Engineer: The target is uridylate kinase from Candidatus Cloacimonadota: MDQNIKRILLKLSGEVLVGDQKFGIDNSAIHQIIEDIIEVYQCGIEIGIVIGGGNIFRASSPLAAGMARINADKIGMLATIQNSIILADKFTNMGIPNQAFSSVDMNSILPVFNSNIANKILSQKKIAIFAGGTGNPFFTTDTAAVLRACEINADLMLKATKVDGVYSTDPKKDKQAIFYPQISYKQILQNKLKVMDLTAVSLAMDNRLLIKVFNVKIKGNIKKAIYIDEIGTLIHSEG

The starting minibinder is: SDEEYLKEIKETIEKYLEKEGYDYDSDPDIYEKWDFTDEEIKGFMKAVKLLKKYAKKNGYSFSSFLFFLFR

This is the structural model for those sequences.
């Protein structure tokens, strides 16, 4: 990474909280992710976080069978809010200044997201946590992460995954799979690589957002993804 | 008209949202490939860009306007 990174947007799936459990939150898993984030915070980097809710609720679960899509998505939004409050509480207990925001109006629980306020608290070196995704059904937390990254003028969005980055095909099935240390949005679209939903990709490309896809399961990899070019896949716009 | 324009953009985006079938907290296998044609991808990208341009022209934030169209 040749740029001086001062502010990031970190996208986490709710699965990073599960550990070896099938559901909910594993104290060991959340502690590890918090320590890895604090390592970045201690470098003076301003951090915005979007976390998913799939550890609590997924629309694909048997509980959602026959449920209207809009209602399943609203429950998913609430799951992200629960995870965000838990994350904020852990930061507070470790003495790390932070503020969580909700994309939906629930001021008695969390202040509503406001980009001016979020930018102010980030410049004050407080971690910002963005709950509730976009606040609208049909749109993913990846799309929310892209929007928030643009609104806070993040230098880099980090997409935390269980894999080392983007390959041309599944490396477990094809030994000739090519790992991409860098790849353009144009190449992603040409090769139809589903790194995120198409809405997230289109918005990121239009705003020329830099995104790095990396393996969050490796201890210390959040910091390494920022500073080490060989860690993860950098997605960028050409020209 | 502006109403016809917005309707066409909304319908284009809805087509792709329905085809993708996303959970709210979707984290797809990064090795999967989209089941979209090149024309469908180009159409979607154009629709999103036009929606952003329209929102800016009319003084809306892109996020609020995008989600106004989709309730």
């Amino acid at each position: 990474m040749d740029q001086n990174i001062k502010r990031i947007l970190l996208k986490l799936s709710g699965e990073v909280l599960v550990g070896d459990q099938k559901f909910g939150i594993d104290n060991s898993a959340i502690h590890q992710i918090i320590e890895d984030i604090i390592e970045v915070y201690q470098c003076g980097i301003e951090i915005g976080i979007v976390i998913g809710g799939g550890n609590i609720f997924r629309a694909s679960s048997p509980l959602a069978a026959g449920m209207a899509r809009i209602n399943a998505d609203k429950i998913g939004m609430l799951a992200t809010i629960q995870n965000s409050i838990i994350l904020a509480d852990k930061f507070t207990n470790m003495g790390i200044p932070n503020q969580a925001f909700s994309s939906v109006d629930m001021n008695s629980i969390l202040p509503v997201f406001n980009s001016n306020i979020a930018n102010k608290i980030l410049s004050q070196k407080k971690i910002a946590i963005f709950a509730g995704g976009t606040g609208n059904p049909f749109f993913t937390t990846d799309t929310a992460a892209v929007l928030r990254a643009c609104e806070i003028n993040a230098d880099l969005m980090l997409k935390a995954t269980k894999v080392d980055g983007v390959y041309s095909t599944d490396p477990k099935k094809d030994k000739q799979a090519i790992f991409y240390p860098q790849i353009s949005y144009k190449q992603i679209l040409q090769n139809k690589l589903k790194v995120m939903d198409l809405t997230a990709v289109s918005l990121a490309m239009d705003n020329r957002l830099l995104i790095k896809v990396f393996n969050v399961k490796i201890k210390g990899n959040i910091k390494k993804a920022i500073y080490i070019d060989e860690i993860g896949t950098l997605i960028h716009s050409e020209g | 008209s502006d109403e016809e324009y917005l309707k066409e953009i909304k319908e284009t985006i809805e087509k792709y949202l329905e085809k993708e079938g996303y959970d709210y907290d979707s984290d797809p296998d990064i090795y999967e490939k989209w089941d979209f044609t090149d024309e469908e991808i180009k159409g979607f990208m154009k629709a999103v860009k036009l929606l952003k341009k329209y929102a800016k022209k009319n003084g809306y934030s892109f996020s609020s306007f995008l989600f106004f169209l989709f309730r």

All structures and binding outcomes here are computed, with no measured affinities behind them.

The first mutant is D27Y/I41N/F62E. Binder D27 forms a salt bridge with target K159, while I41 and F62 contact target K192 and L203.

Analyst: It scores far below the starting design, which remains the running best. No reliable binding pose emerges, so the cause is unclear.

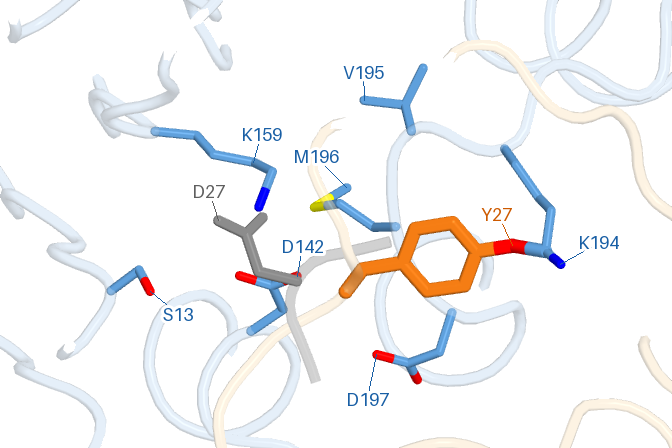
D27Y near target K159 and K194, with the old side chain gray, the new one orange and target residues blue. In every panel, a dashed line is a polar contact in that particular model; the discussion ignores those that don't recur across predictions.

Engineer: What about S26G/W34L/K52E? Loop residue S26 grazes target T140, W34 lies against target I188, L189 and V201, and helical K52 pairs with target D206.

Analyst: This is predicted to be beneficial and becomes the running best. G26 still makes little contact, L34 touches fewer residues but keeps its backbone bond to target K192, and E52 hydrogen-bonds to target N207. That bond may help, though no replacement is tested alone.

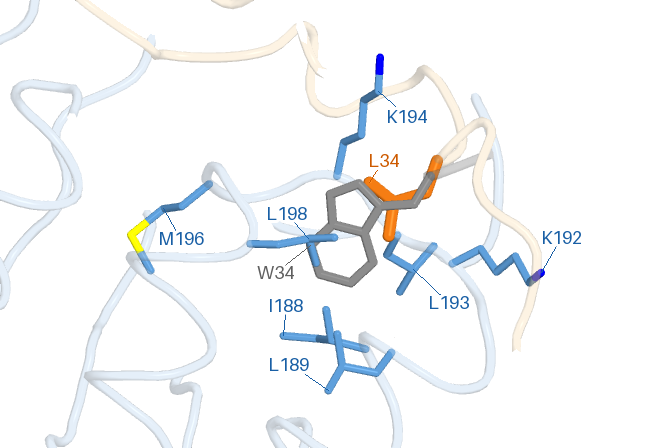
W34L beside target L189, K192 and K194.

Engineer: And Y24R/E32R/K49E? Binder Y24 fills a pocket lined by target G76, M77 and T80, E32 pairs with target K194, and K49 touches target D206.

Analyst: It scores far below the running best. R24 loses much of the pocket contact, R32 loses the salt bridge, and E49 brings negative charge beside target D206. Poorer packing and mismatched charges probably combine.

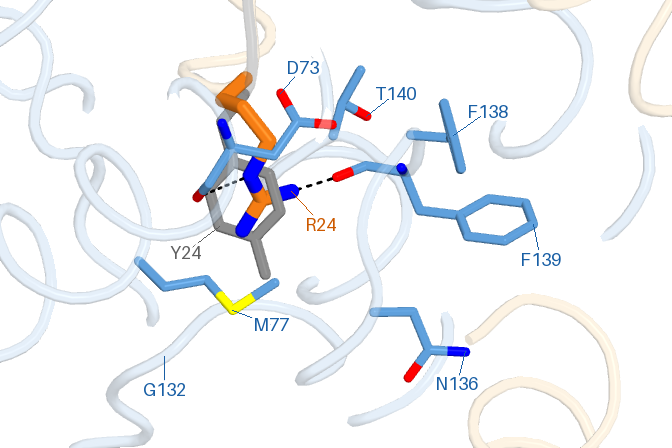
Y24R near target D73, M77 and F139.

Engineer: How about Y24F/Y31N/F44S? Y24's hydroxyl bonds within that pocket, loop residue Y31 contacts target V163 and P171, and helical F44 contacts target L198 and T199.

Analyst: These are expected to help, and all three carry forward. F24 still occupies the pocket, suggesting the hydroxyl is dispensable, and S44 still touches target L198. N31 hydrogen-bonds to the backbone of target G165 and Y167, so a small polar group may suit that loop.

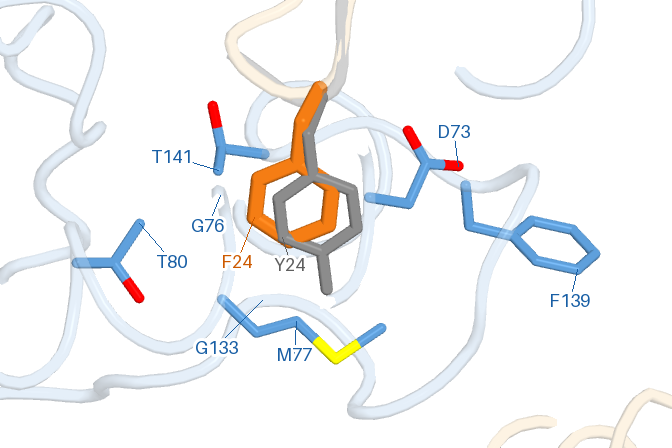
Y24F among target G76, M77, T80 and T141.

Engineer: Consider L17M/E20L/D23Q. In the first helix, L17 contacts target F138 and E20 bonds to the backbone of target L198. D23 pairs with target R58.

Analyst: The prediction is strongly deleterious. M17 keeps similar contacts, but L20 cannot make the hydrogen bond and Q23 loses the salt bridge. Those polar losses are the likeliest cause.

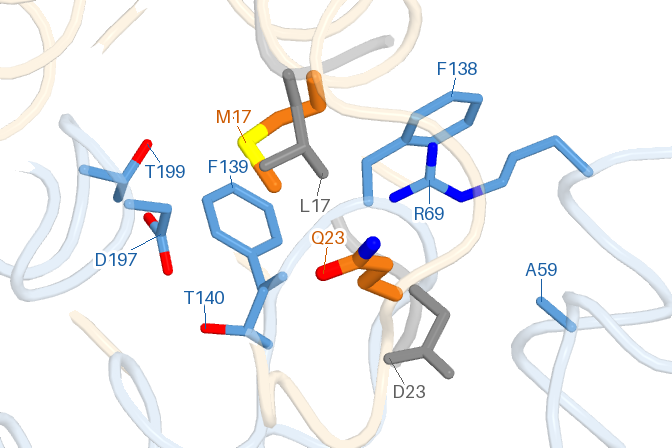
L17M and D23Q near target A59, F138 and D197.

Engineer: What of F24Q/G26R/L66F? F24 sits in the pocket, G26 skims target T140, and L66, in the third helix, rests on target F139.

Analyst: It scores below the running best. Although F66 reaches more residues, Q24 loses contact with target G76, M77 and T80, and R26 approaches the similarly charged target R58. Either could outweigh the extra packing.

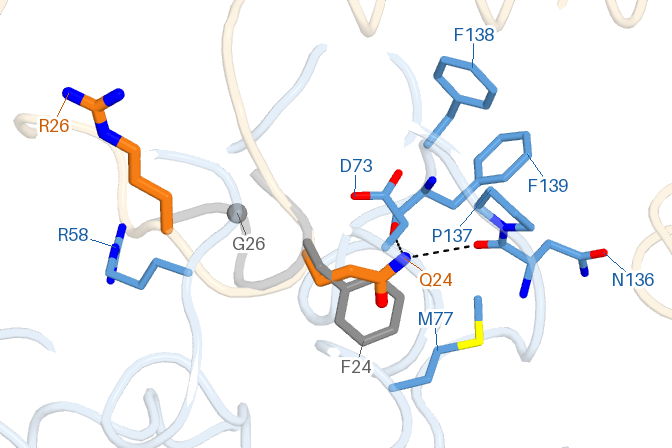
F24Q and G26R near target R58, D73 and F139.

Engineer: Next is L17S/K33P/F67S. L17 contacts target F138 and D197, K33 bonds to the backbone of target S168 and N191, and F67 hardly reaches target N136.

Analyst: This scores above the running best and takes its place. S17 hydrogen-bonds to target R69 and the F138 backbone, while P33 and S67 make little contact. The new bonds may contribute, as might proline stiffening the loop.

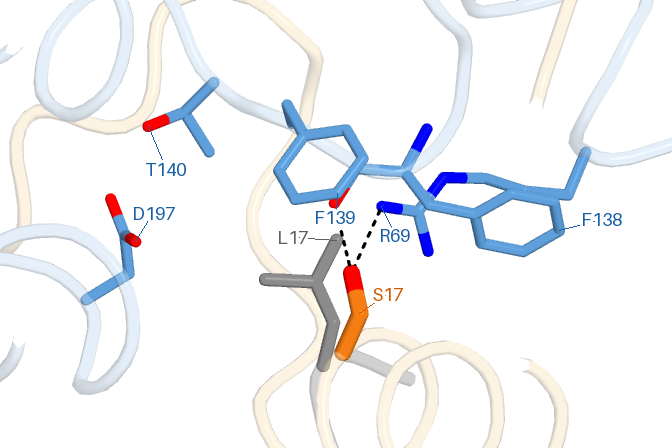
L17S beside target R69 and F138.

Engineer: And E14K/D29G/S63E? E14 touches target F138, D29 grazes target K194, and S63 hydrogen-bonds to target E151.

Analyst: They are expected to hurt. Contacts at K14 and G29 change little. E63 gains a salt bridge with target R148 but sits near target E151, possibly trading a hydrogen bond for repulsion.

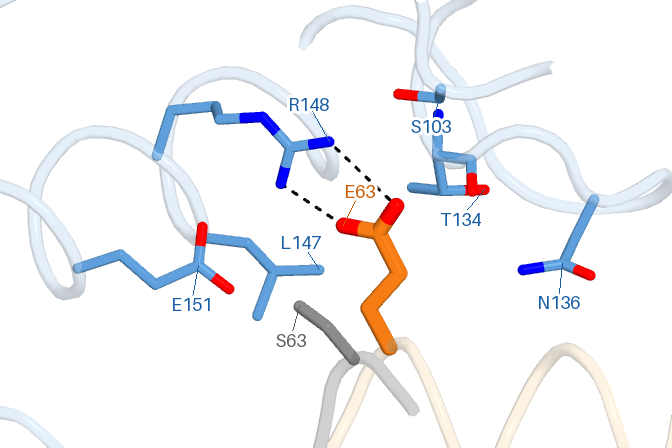
S63E near target R148 and E151.

Engineer: How does E18D/F24L/E52Q fare? E18 touches target F138, F24 fills the pocket, and E52 contacts target L203 and N207.

Analyst: It is predicted to be deleterious. D18 pairs with target R69 and Q52 bonds to target D206 and N207, but L24 no longer reaches target D73, T80, G132 or G133. Leucine may underfill the pocket.

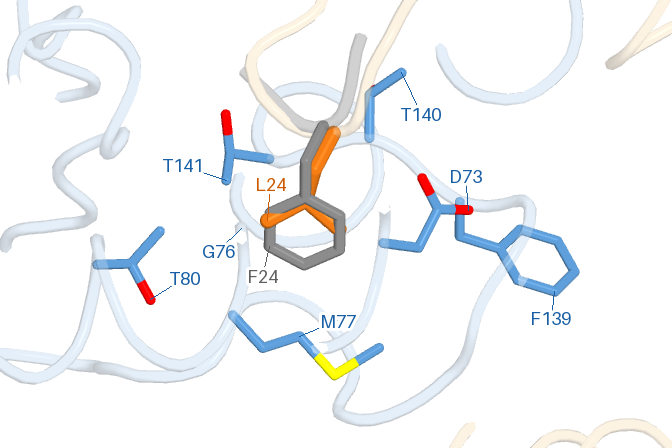
F24L among target G76, M77 and T80.

Engineer: What about I13F/M45R/S63E? I13 contacts target F139, M45 in the second helix lies against target L189 and S202, and S63 bonds to target E151.

Analyst: This scores far below the running best. F13 adds contact with target T199, and E63 again sits between target R148 and E151. R45 pairs with target D206 but leaves L189, so the salt bridge may not repay the lost hydrophobic contact.

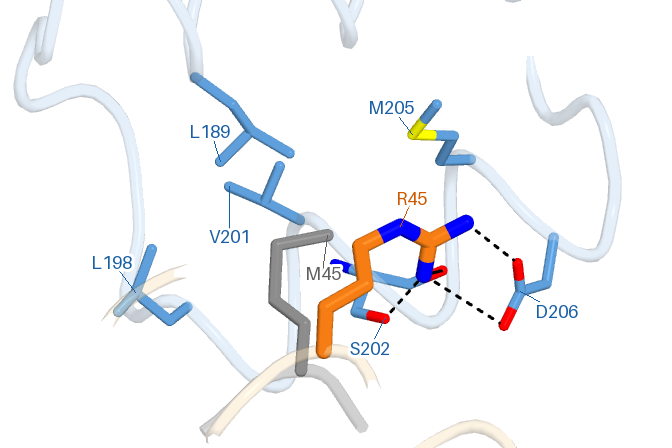
M45R near target L189, S202 and D206.

Engineer: Take E18Q/D27L/L34Y. E18 touches target F138, D27 bonds to target S13 and K159, and L34 contacts target K192 and L198.

Analyst: The set is expected to hurt. Q18 shifts to target R69 and Y34 adds contacts. L27 settles against target V195 and M196, giving up both polar side-chain interactions, which may matter more.

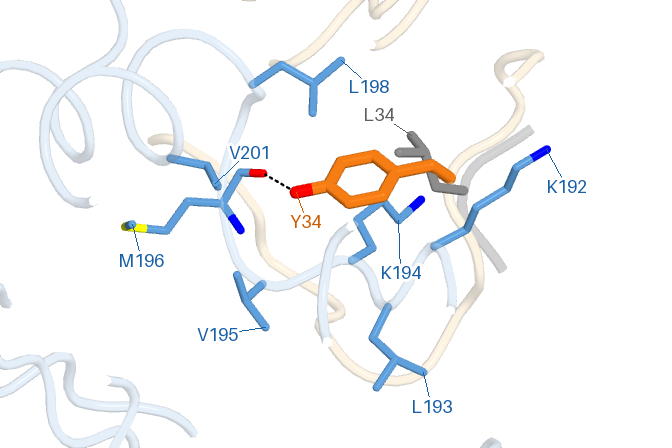
L34Y beside target K192, M196 and L198.

Engineer: And E20A/F24S/L34F? E20 bonds to target L198's backbone, F24 occupies the pocket, and L34 contacts target K192 and L198.

Analyst: A large drop is predicted. F34 broadens its contacts, but A20 has no persistent partner and S24 keeps only backbone bonds to target T141. Two anchors appear to be lost together.

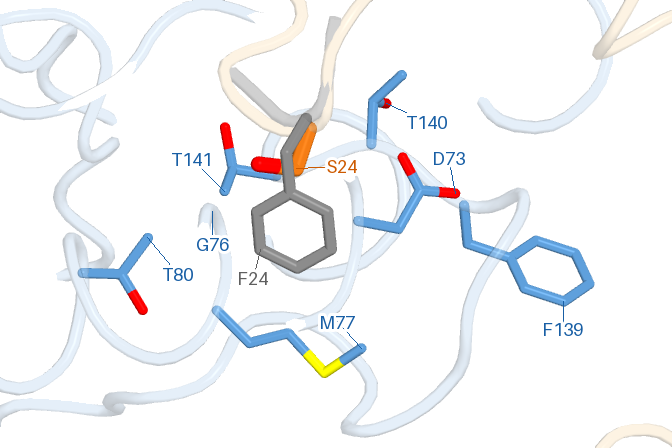
F24S near target M77, T80 and T141.

Engineer: What happens with G26N/F36G/R71L? G26 skims target T140, F36 rests on target L198, and terminal R71 bonds to the backbone of target S103 and G135.

Analyst: It scores far below the running best. N26 gains contact with target T140, but G36 loses its packing and L71 has no steady contact. Those losses probably dominate, though glycine's flexibility at 26 could also matter.

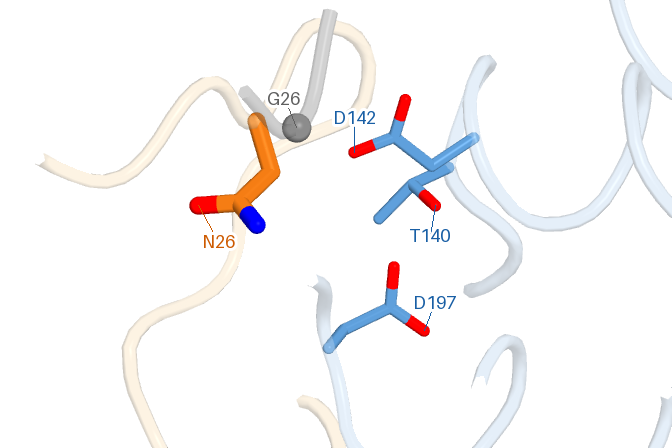
G26N near target T140 and D142.

Engineer: How about M45E/E52D/F62D? M45 contacts target L189 and S202, E52 bonds to target N207, and F62 covers target L147 and L203.

Analyst: These are expected to hurt badly. E45 touches only target M205, D52 loses the hydrogen bond while staying near target D206, and D62 loses its contacts. Carboxylates seem poorly suited to these hydrophobic patches.

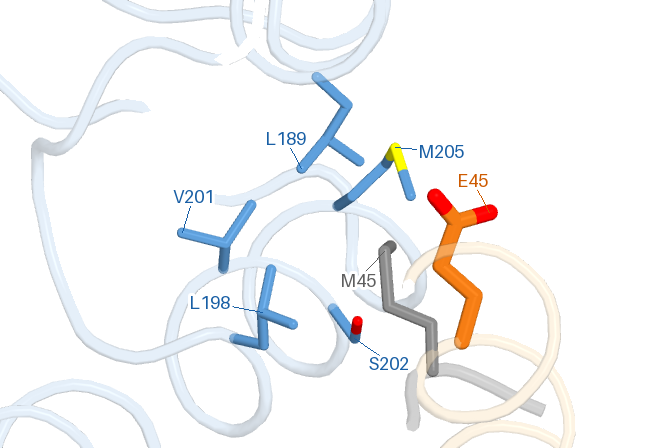
M45E near target L189, S202 and M205.

Engineer: And S17F/E20K/D23M? S17 bonds to target R69 and F138, E20 to target L198, and D23 pairs with target R58.

Analyst: The prediction is strongly deleterious. F17 and M23 substitute packing for polar bonds, and K20 makes no lasting contact despite the acidic target D197 nearby. Specific bonds appear to count for more than added bulk here.

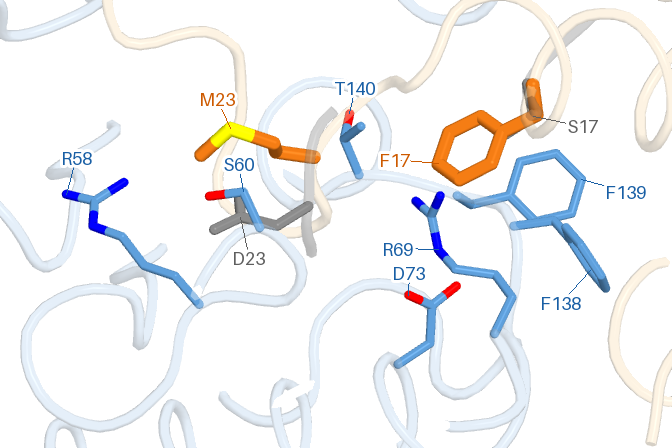
S17F and D23M near target R58, R69 and F138.

Engineer: Which design is best overall?

Analyst: The one carrying L17S/Y24F/S26G/Y31N/K33P/W34L/F44S/K52E/F67S. It scores far above the start, with a confidently predicted interface: SDEEYLKEIKETIEKYSEKEGYDFDGDPDINEPLDFTDEEIKGSMKAVKLLEKYAKKNGYSFSSFLSFLFR

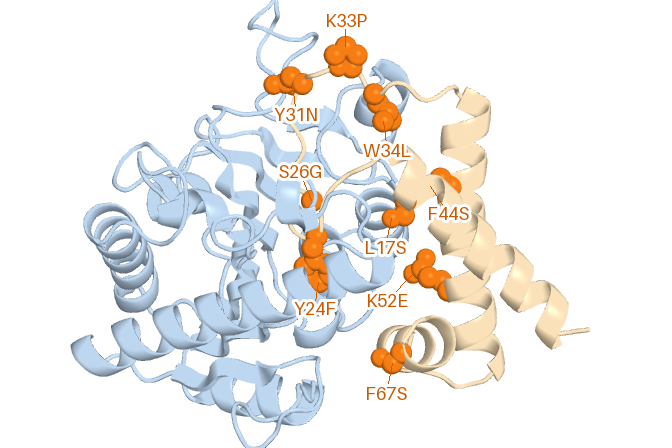
The final complex, with the target pale blue, the binder pale orange and side chains differing from the start as orange spheres.

Engineer: What does this target want from a binder?

Analyst: Replacements came in groups, so individual roles are inferred. The predictions favor an aromatic ring at binder position 24, in the pocket by target M77. Around it, they favor binder aspartates at 23, 25 and 27, facing target R58, the G53–G54 backbone and K159. Serine at 17, glutamate at 20 and 52, asparagine at 31, serine at 63 and arginine at 71 supply hydrogen bonds. Hydrophobic side chains at binder positions 36, 45 and 62 cover target L198, L189 and L203.

They disfavor a nonaromatic residue at 24, charges at 45 or 62, glutamate at 63, and giving up the polar bonds at 20, 23 and 27.